The target is a cupredoxin domain-containing protein from Motiliproteus, or possibly one domain of it.

Target sequence: MGVKAGLTGLVLGLNLAVTGPVYAEAGHDDPTITWMPANIDWKKAETISILLEDNLFTPDDVVLTAGKPYKLVLTNVSDRHEHDLVDLAFFHSVVFQKLIIGGVEIDTPHAHSLLLEPNTSANLYLVPVKTGEYEVYCSVEGHRDDGMEGFFTIEAAE

Starting minibinder: EEELVLELEIEPDKDDDDEDEKPKVKIKVKEGKLHIKYGDHRVRIRIDPTEKTKVKVNGREFLLTELEEEEEE

In silico complex, binder last:
């Protein structure tokens, strides 16, 4: 008969491992193990163009379908202001095939954010893999407060 | 904060007969941040760096680790 006086205090110690509200915000622990779905036909990728303007996204509400390939074209059309696209949870809800910026191709599965100086663009080739509703925003000082935010919604395939 | 910043200038593709006037591409890499400059355009991207991350420009391909191996001058 084995008696195991085990978990005293450890469970409660866990209770707060806890507790950095900063950790809740970080969300960066979303697994990096995100596999590109098989059999992606990039010739069928849907193109979605998003303009970064002073100070708004156009459109500011985008719906994507999990498992489908997309080409997101981000264009900063401002002559004066840099703008970015930020939300770590969104960036980790997709798998990138590549990012193309001014003739530079970056082959990496994961990214965190993208900052475009005036009159620049980036092409993001991605497949959404995690359903949910993701609020994105521009983190340049004052821009979010001016209304530069939006949503990506990733729906399950039917 | 001292980050090691590796600066790489990439000459225009020489396989093209018209390479004399092509703009340079400059890429700075630090801790998963890439600052890409070409002509008057600048973009900054933050990625999760891996040993397999590749950057391709002007028909040339570089591993991110190759960019970080630059020794001091």
């Amino acid at each position: 008969m084995g008696v195991k006086a085990g978990l005293t205090g450890l469970v409660l110690g866990l209770n707060l491992a806890v507790t950095g509200p900063v950790y809740a915000e970080a969300g960066h622990d979303d697994p990096t193990i995100t596999w590109m779905p098989a059999n992606i036909d990039w010739k069928k990728a849907e193109t979605i163009s998003i303009l970064l303007e002073d100070n708004l996204f156009t459109p500011d509400d985008v719906v994507l379908t999990a498992g489908k390939p997309y080409k997101l074209v981000l264009t900063n059309v401002s002559d004066r202001h840099e703008h970015d696209l930020v939300d770590l949870a969104f960036f980790h809800s997709v798998v990138f095939q590549k990012l193309i910026i001014g003739g530079v191709e970056i082959d990496t599965p994961h990214a965190h954010s993208l900052l475009l100086e005036p009159n620049t663009s980036a092409n993001l080739y991605l497949v959404p893999v995690k359903t949910g509703e993701y609020e994105v925003y521009c983190s340049v000082e004052g821009h979010r407060d001016d209304g530069m935010e939006g949503f990506f919604t990733i729906e399950a395939a039917e | 904060e001292e980050e090691l910043v590796l600066e790489l200038e990439i000459e225009p593709d020489k396989d093209d007969d018209d390479e004399d006037e092509k703009p340079k591409v400059k890429i700075k890499v630090k801790e998963g941040k890439l600052h890409i400059k070409y002509g008057d355009h600048r973009v900054r991207i933050r990625i999760d760096p891996t040993e397999k991350t590749k950057v391709k420009v002007n028909g040339r391909e570089f591993l991110l680790t190759e960019l970080e191996e630059e020794e001091e001058e």

None of these binders has been made or tested, so every structure and outcome here is a prediction.

Problem: Is V43R/T53H a good or bad idea for predicted binding?

Solution: A bad idea: predicted affinity drops sharply, and the starting design stays the reference. The binder's V43 lies against target I101 and L116, and its loop residue T53 against target T108. The variant has no reliable placement on the target. A charged arginine probably suits that greasy patch poorly, though the histidine may share the blame.

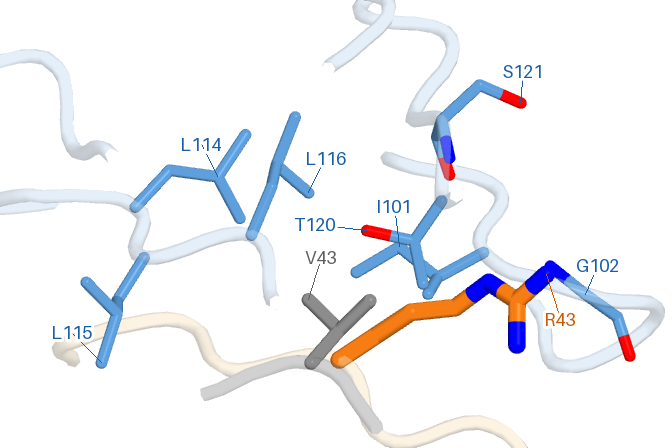
V43R overlaid on the reference pose near target I101, L114 and L116, with the old side chain gray, the new one orange and target residues blue. Dashes in these pictures mark polar contacts in a single prediction; some don't hold up in repeat predictions, and the text doesn't count them.

Problem: Would Y38K/T53Q hurt how the binder sticks in the model?

Solution: Yes, it's predicted to hurt badly. In the reference, the binder's Y38 ring rests on target G102, where the lack of a side chain leaves backbone exposed. Lysine offers no such flat face, and glutamine is longer than the threonine beside target T108. Either could matter, but the variant's placement is too uncertain to tell.

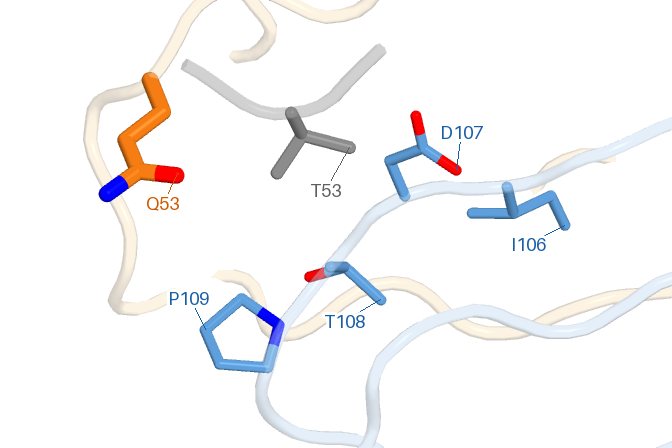
T53Q overlaid on the reference pose near target D107, T108 and P109.

Problem: How does the Y38F/V57I variant compare with the reference?

Solution: It is predicted to bind more weakly. The binder's F38 keeps target G102 and adds I101, while I57 meets target V104 just as the valine does. The binder settles differently, but the contacts don't explain the loss. Both replacements are dropped.

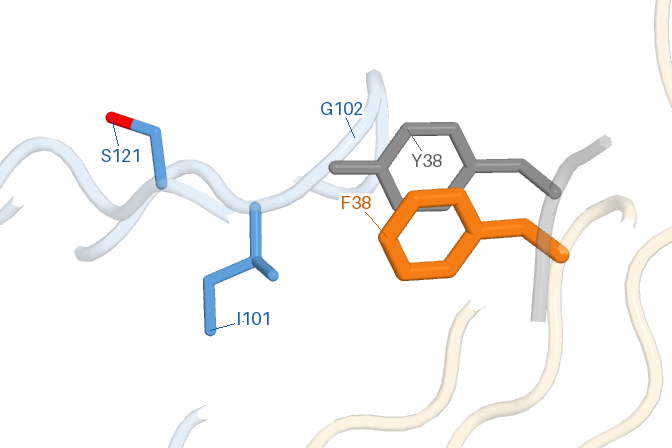
Y38F beside target I101, G102 and S121.

Problem: What about H41S/R44K: good idea or bad?

Solution: Neither, really. Predicted binding holds steady, and the reference stays. Both positions sit on the binder's fourth strand. S41 keeps the contact with target T120 and adds a hydrogen bond to the backbone of target N119. K44, like the arginine, lies against target L115 and pairs with its backbone, a bond that needs no particular side chain.

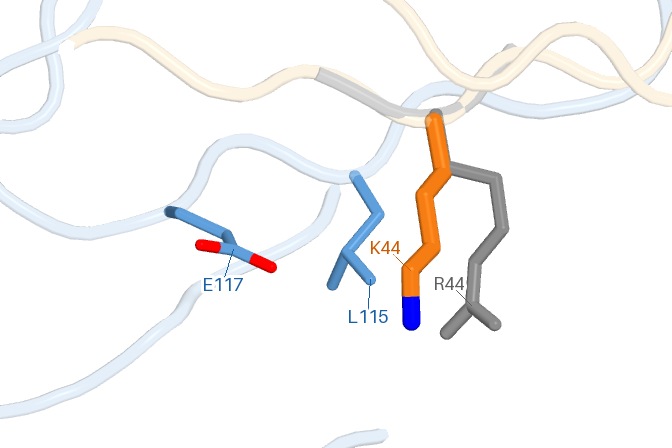
R44K beside target L115 and E117.

Problem: Would I47L/V55F be expected to hurt binding?

Solution: No, it is predicted to have little effect, and is set aside. The binder's I47 sits against target T108 and A111, whereas L47 only brushes that area. On the fifth strand, V55 grazes the target, while the larger F55 leans on target I106. Gains and losses may cancel, here and elsewhere: binder E51 finds target P109 and H110, but binder I45 leaves target L99.

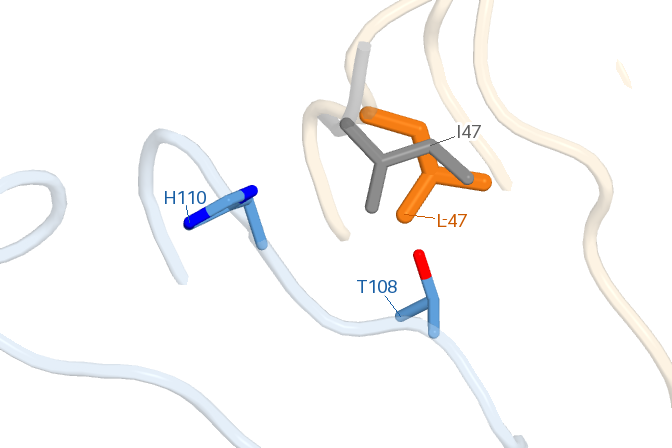
I47L near target T108 and H110, with the old binder overlaid on the new pose.

Problem: How does the P12L/I45L variant bind relative to the reference?

Solution: It is predicted to bind more tightly, and becomes the new reference. Binder position 12 has no lasting contact either way. L45 keeps the isoleucine's contacts with target L99 and L114 and also reaches I106, so its different branching may fit this hydrophobic patch better. Meanwhile, binder H41 gains a hydrogen bond to the backbone of target S121, and binder E51 engages target P109 and H110 as binder D48 loses hydrogen bonds nearby. Neither replacement can take sole credit.

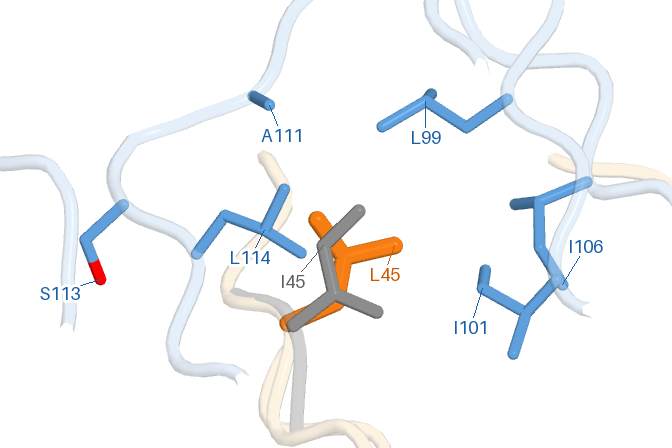
I45L among target L99, I106 and L114.

Problem: Is Y38F/K54R a good or bad move?

Solution: Neither. Computed affinity stays about level, so the reference stands. The binder's Y38 now spans target G102, G103 and V104, while F38 covers I101 and G102. R54 keeps the lysine's backbone pairing with target D107. Phenylalanine appears tolerable here, which hints that the earlier Y38F/V57I loss involves the isoleucine or the different background.

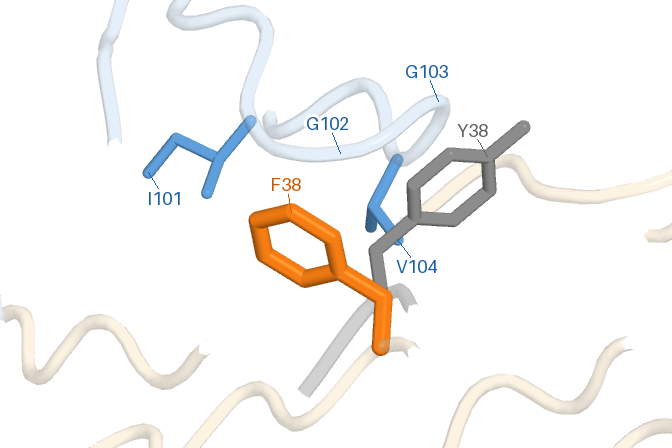
Y38F beside target I101, G102, G103 and V104.

Problem: Would H41S/K56R weaken the modelled interaction?

Solution: No, probably no real effect, and the reference is unchanged. The binder's S41 stays against target T120 but lacks the histidine's hydrogen bond to S121. Binder K56 forms salt bridges with target E105 and D107, whereas R56 keeps only the backbone pairing with E105, and the binder repositions. Exposed salt bridges compete with water, which may be why losing them costs so little.

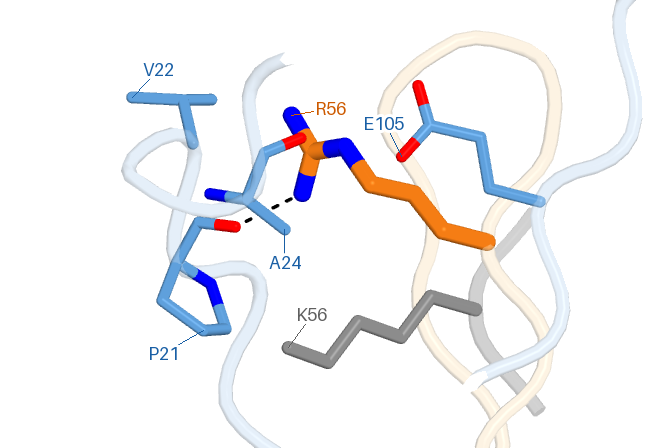
K56R near target E105, P21, V22 and A24, with the old binder overlaid on the new pose.

Problem: How does L45D/R46E fare against the reference?

Solution: It is predicted to bind far more weakly, with no dependable docking position, and is discarded. The binder's L45 nestles among target L99, I106 and L114, and burying an aspartate there would strip water from a charge without giving it a partner. That is the likelier culprit, since binder R46 holds target H112 and S113 through its backbone, but the charge reversal could contribute.

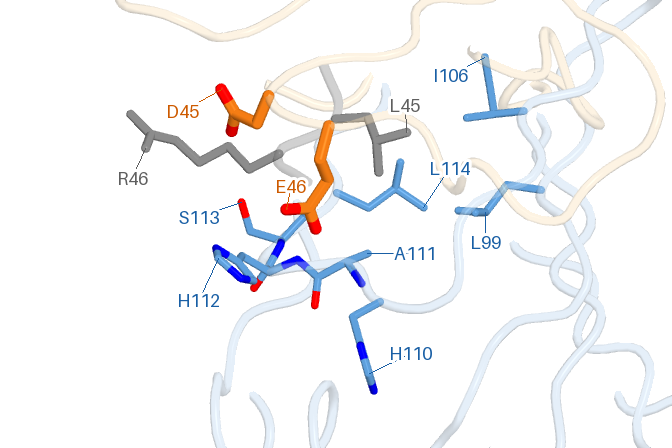
L45D/R46E overlaid on the reference pose near target L99, I106, H112, S113 and L114.

Problem: V29A/R42K: good idea or bad idea?

Solution: A good idea. Predicted affinity rises, and this variant takes over as the reference. Binder position 29, on the second strand, makes no consistent contact before or after. K42 does what the arginine does, lying against target E117, pairing with its backbone and hydrogen bonding through its own backbone to target T120. These unchanged contacts don't account for the gain.

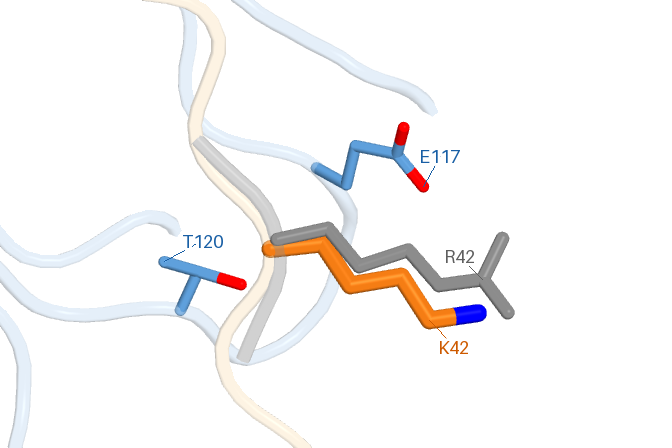
R42K beside target E117 and T120.

Problem: Would K42M/V43L hurt the binder's predicted grip?

Solution: Yes, it's predicted to hurt, so neither is kept. The binder's M42 retains the lysine's contacts but removes a positive charge beside the acidic target E117. L43 adds target L116 to the valine's I101 and L114, yet the binder moves and its I27 leaves target V104. The lost charge or the added bulk could be responsible.

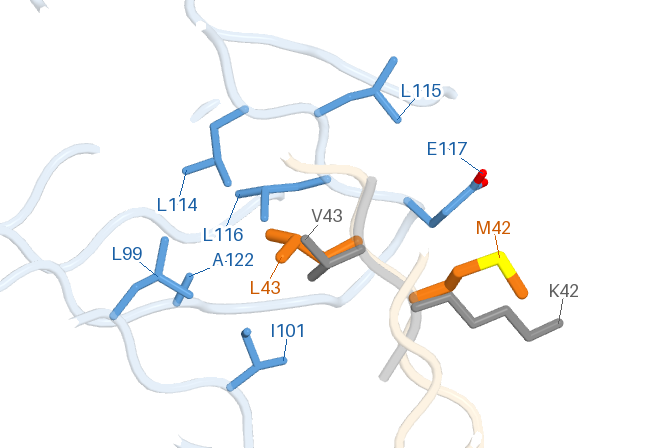
K42M/V43L near target I101, L114, L116 and E117, with the old binder overlaid on the new pose.

Problem: How does the K52M/K54M variant measure up?

Solution: It is expected to bind much as the reference does, and is not adopted. Binder position 52, in a loop, only skims target D107, T108 and P109 with either side chain. M54 preserves the backbone pairing with D107, although the binder sits a little differently. Neither charge seems essential.

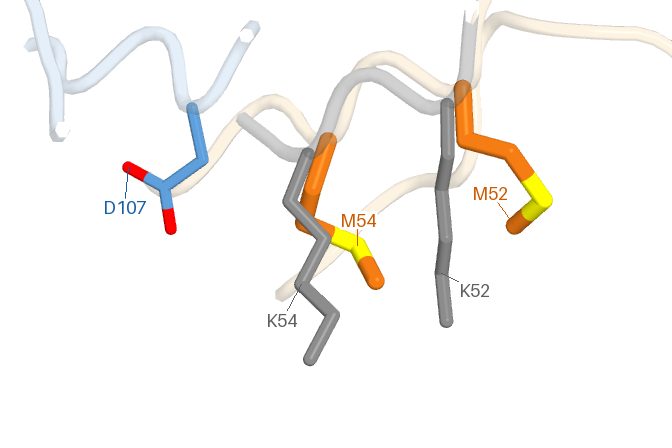
K52M/K54M near target D107.

Problem: Is P23V/V55A a good or bad idea for the modelled complex?

Solution: A good one: predicted affinity rises, making this the reference. The contacts don't show why. Binder V55 rests on target I106, which A55 hardly reaches, and binder L34 and L45 also lose their hold on I106. Position 23 stays clear of the target but belongs to the binder's second strand. Valine generally suits strands better than proline, so a steadier fold is one possible explanation.

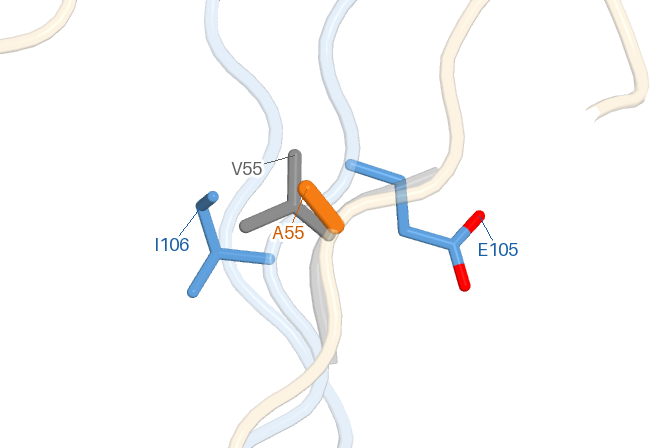
V55A near target E105 and I106, with the old binder overlaid on the new pose.

Problem: Would V43A/R46T cost any predicted affinity?

Solution: No, likely no real change, and the reference holds. The binder's A43 keeps target I101 but lets go of L114. T46 retains the backbone pairing with target H112 and S113, while also leaning on H112 and hydrogen bonding to S113. Position 43 seems to tolerate a smaller nonpolar residue, though the threonine may be compensating.

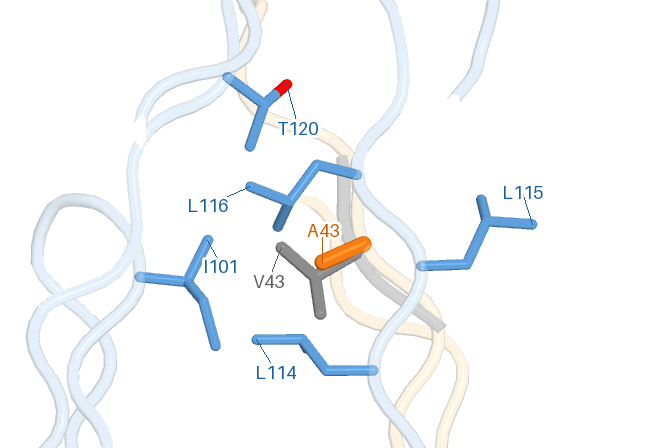
V43A near target I101, L114 and L116.

Problem: How does E1Q/H41Q compare with the reference?

Solution: Its predicted binding is about the same, so it goes no further. The binder's first residue has no persistent target contact in either form. Q41 sits less closely against target S121 than the histidine, but keeps the hydrogen bond to its backbone and the contact with T120. Together with the serine variants, this suggests position 41 accepts a range of polar residues.

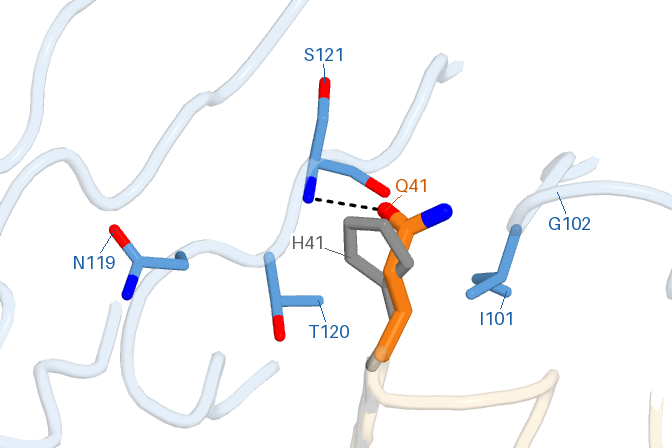
H41Q near target T120 and S121, with the old binder overlaid on the new pose.

Problem: And L34F/E51K: good idea or bad?

Solution: A bad idea; predicted binding drops, and the reference stays. The binder's L34, on its third strand, just grazes target I106, and F34 loses even that. Binder E51 lies against target P109 and H110 and hydrogen bonds to H110, while K51 disengages. Binder T53 also loses target T108. Reversing the charge plausibly loosens this loop, though the phenylalanine cannot be ruled out.

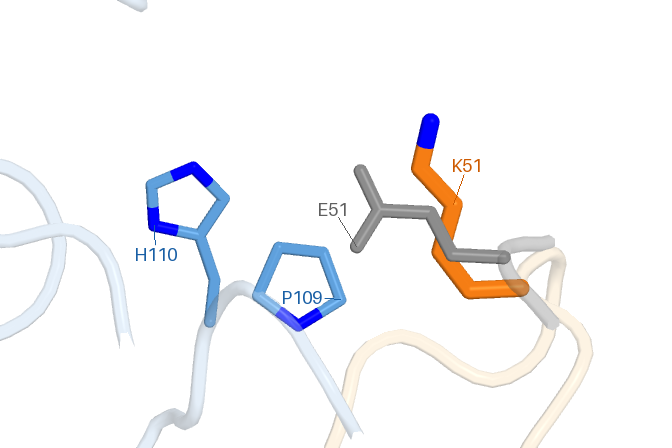
E51K near target P109 and H110.

Problem: Would R46T/I47V hurt in the model?

Solution: No, predicted binding is essentially unchanged, and the pair is left out. The binder's T46 again adds contact with target H112 and a hydrogen bond to S113. V47 meets target T108 as the isoleucine does, and a repositioned binder brings its L45 back to target I106. The extra contacts bring no net advantage.

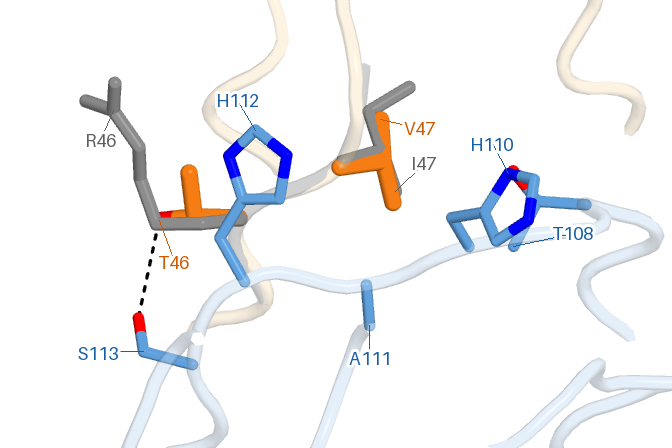
R46T/I47V beside target T108, H112 and S113.

Problem: How does the K42L/T65L variant bind compared with the reference?

Solution: It is predicted to bind more weakly and is not kept. The binder's L42 preserves the lysine's contacts with target E117 and T120, and loop position 65 has no regular contact either way. Farther off, binder K56 loses its salt bridge to target D107. Both variants with an uncharged residue at 42 lose ground, suggesting that a positive charge near E117 helps, though each carries another replacement.

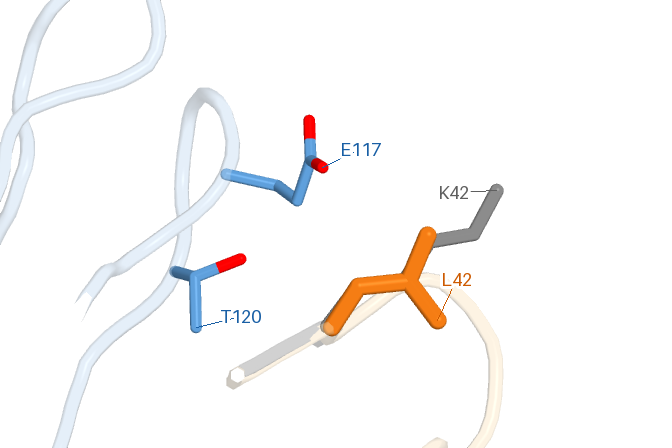
K42L near target E117 and T120, with the old binder overlaid on the new pose.

The best design overall carries P12L/I45L, V29A/R42K and P23V/V55A. It is predicted to bind far better than the starting design, with a confidently modelled interface.

Final sequence: EEELVLELEIELDKDDDDEDEKVKVKIKAKEGKLHIKYGDHKVRLRIDPTEKTKAKVNGREFLLTELEEEEEE

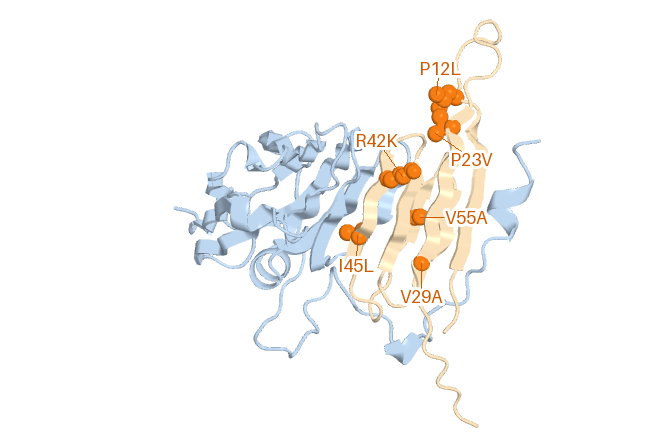
The final complex, with the target pale blue, the binder pale orange and side chains that differ from the start as orange spheres.

The predictions favor a binder that pairs its strands with the target's. Binder positions 42, 44 and 46 make backbone hydrogen bonds along target H112 to E117, while 54 and 56 pair with target D107 and E105. Hydrophobic side chains fill the space between: leucine at 45 against target L99 and L114, a small nonpolar residue at 43 against I101, and binder I36 and V57 against V104. An aromatic ring at 38 covers target G102, and a branched nonpolar residue at 47 meets T108.

Around this core, the predictions favor a positive residue at 42, preferably lysine, glutamate at 51 by target H110, and threonine at 53 by T108. Binder R44 forms salt bridges with target E82 and E117, and K56 with E105 and D107, though both positions tolerate the other basic residue. Position 41 accepts several polar residues, and alanine is enough at 55.

Since every variant pairs two replacements, the warnings are inferences. The predictions disfavor charges at 43 or 45, lysine at 38 or 51, larger residues at 53 and greasy ones at 42. Extra contacts alone do not reliably improve predicted binding.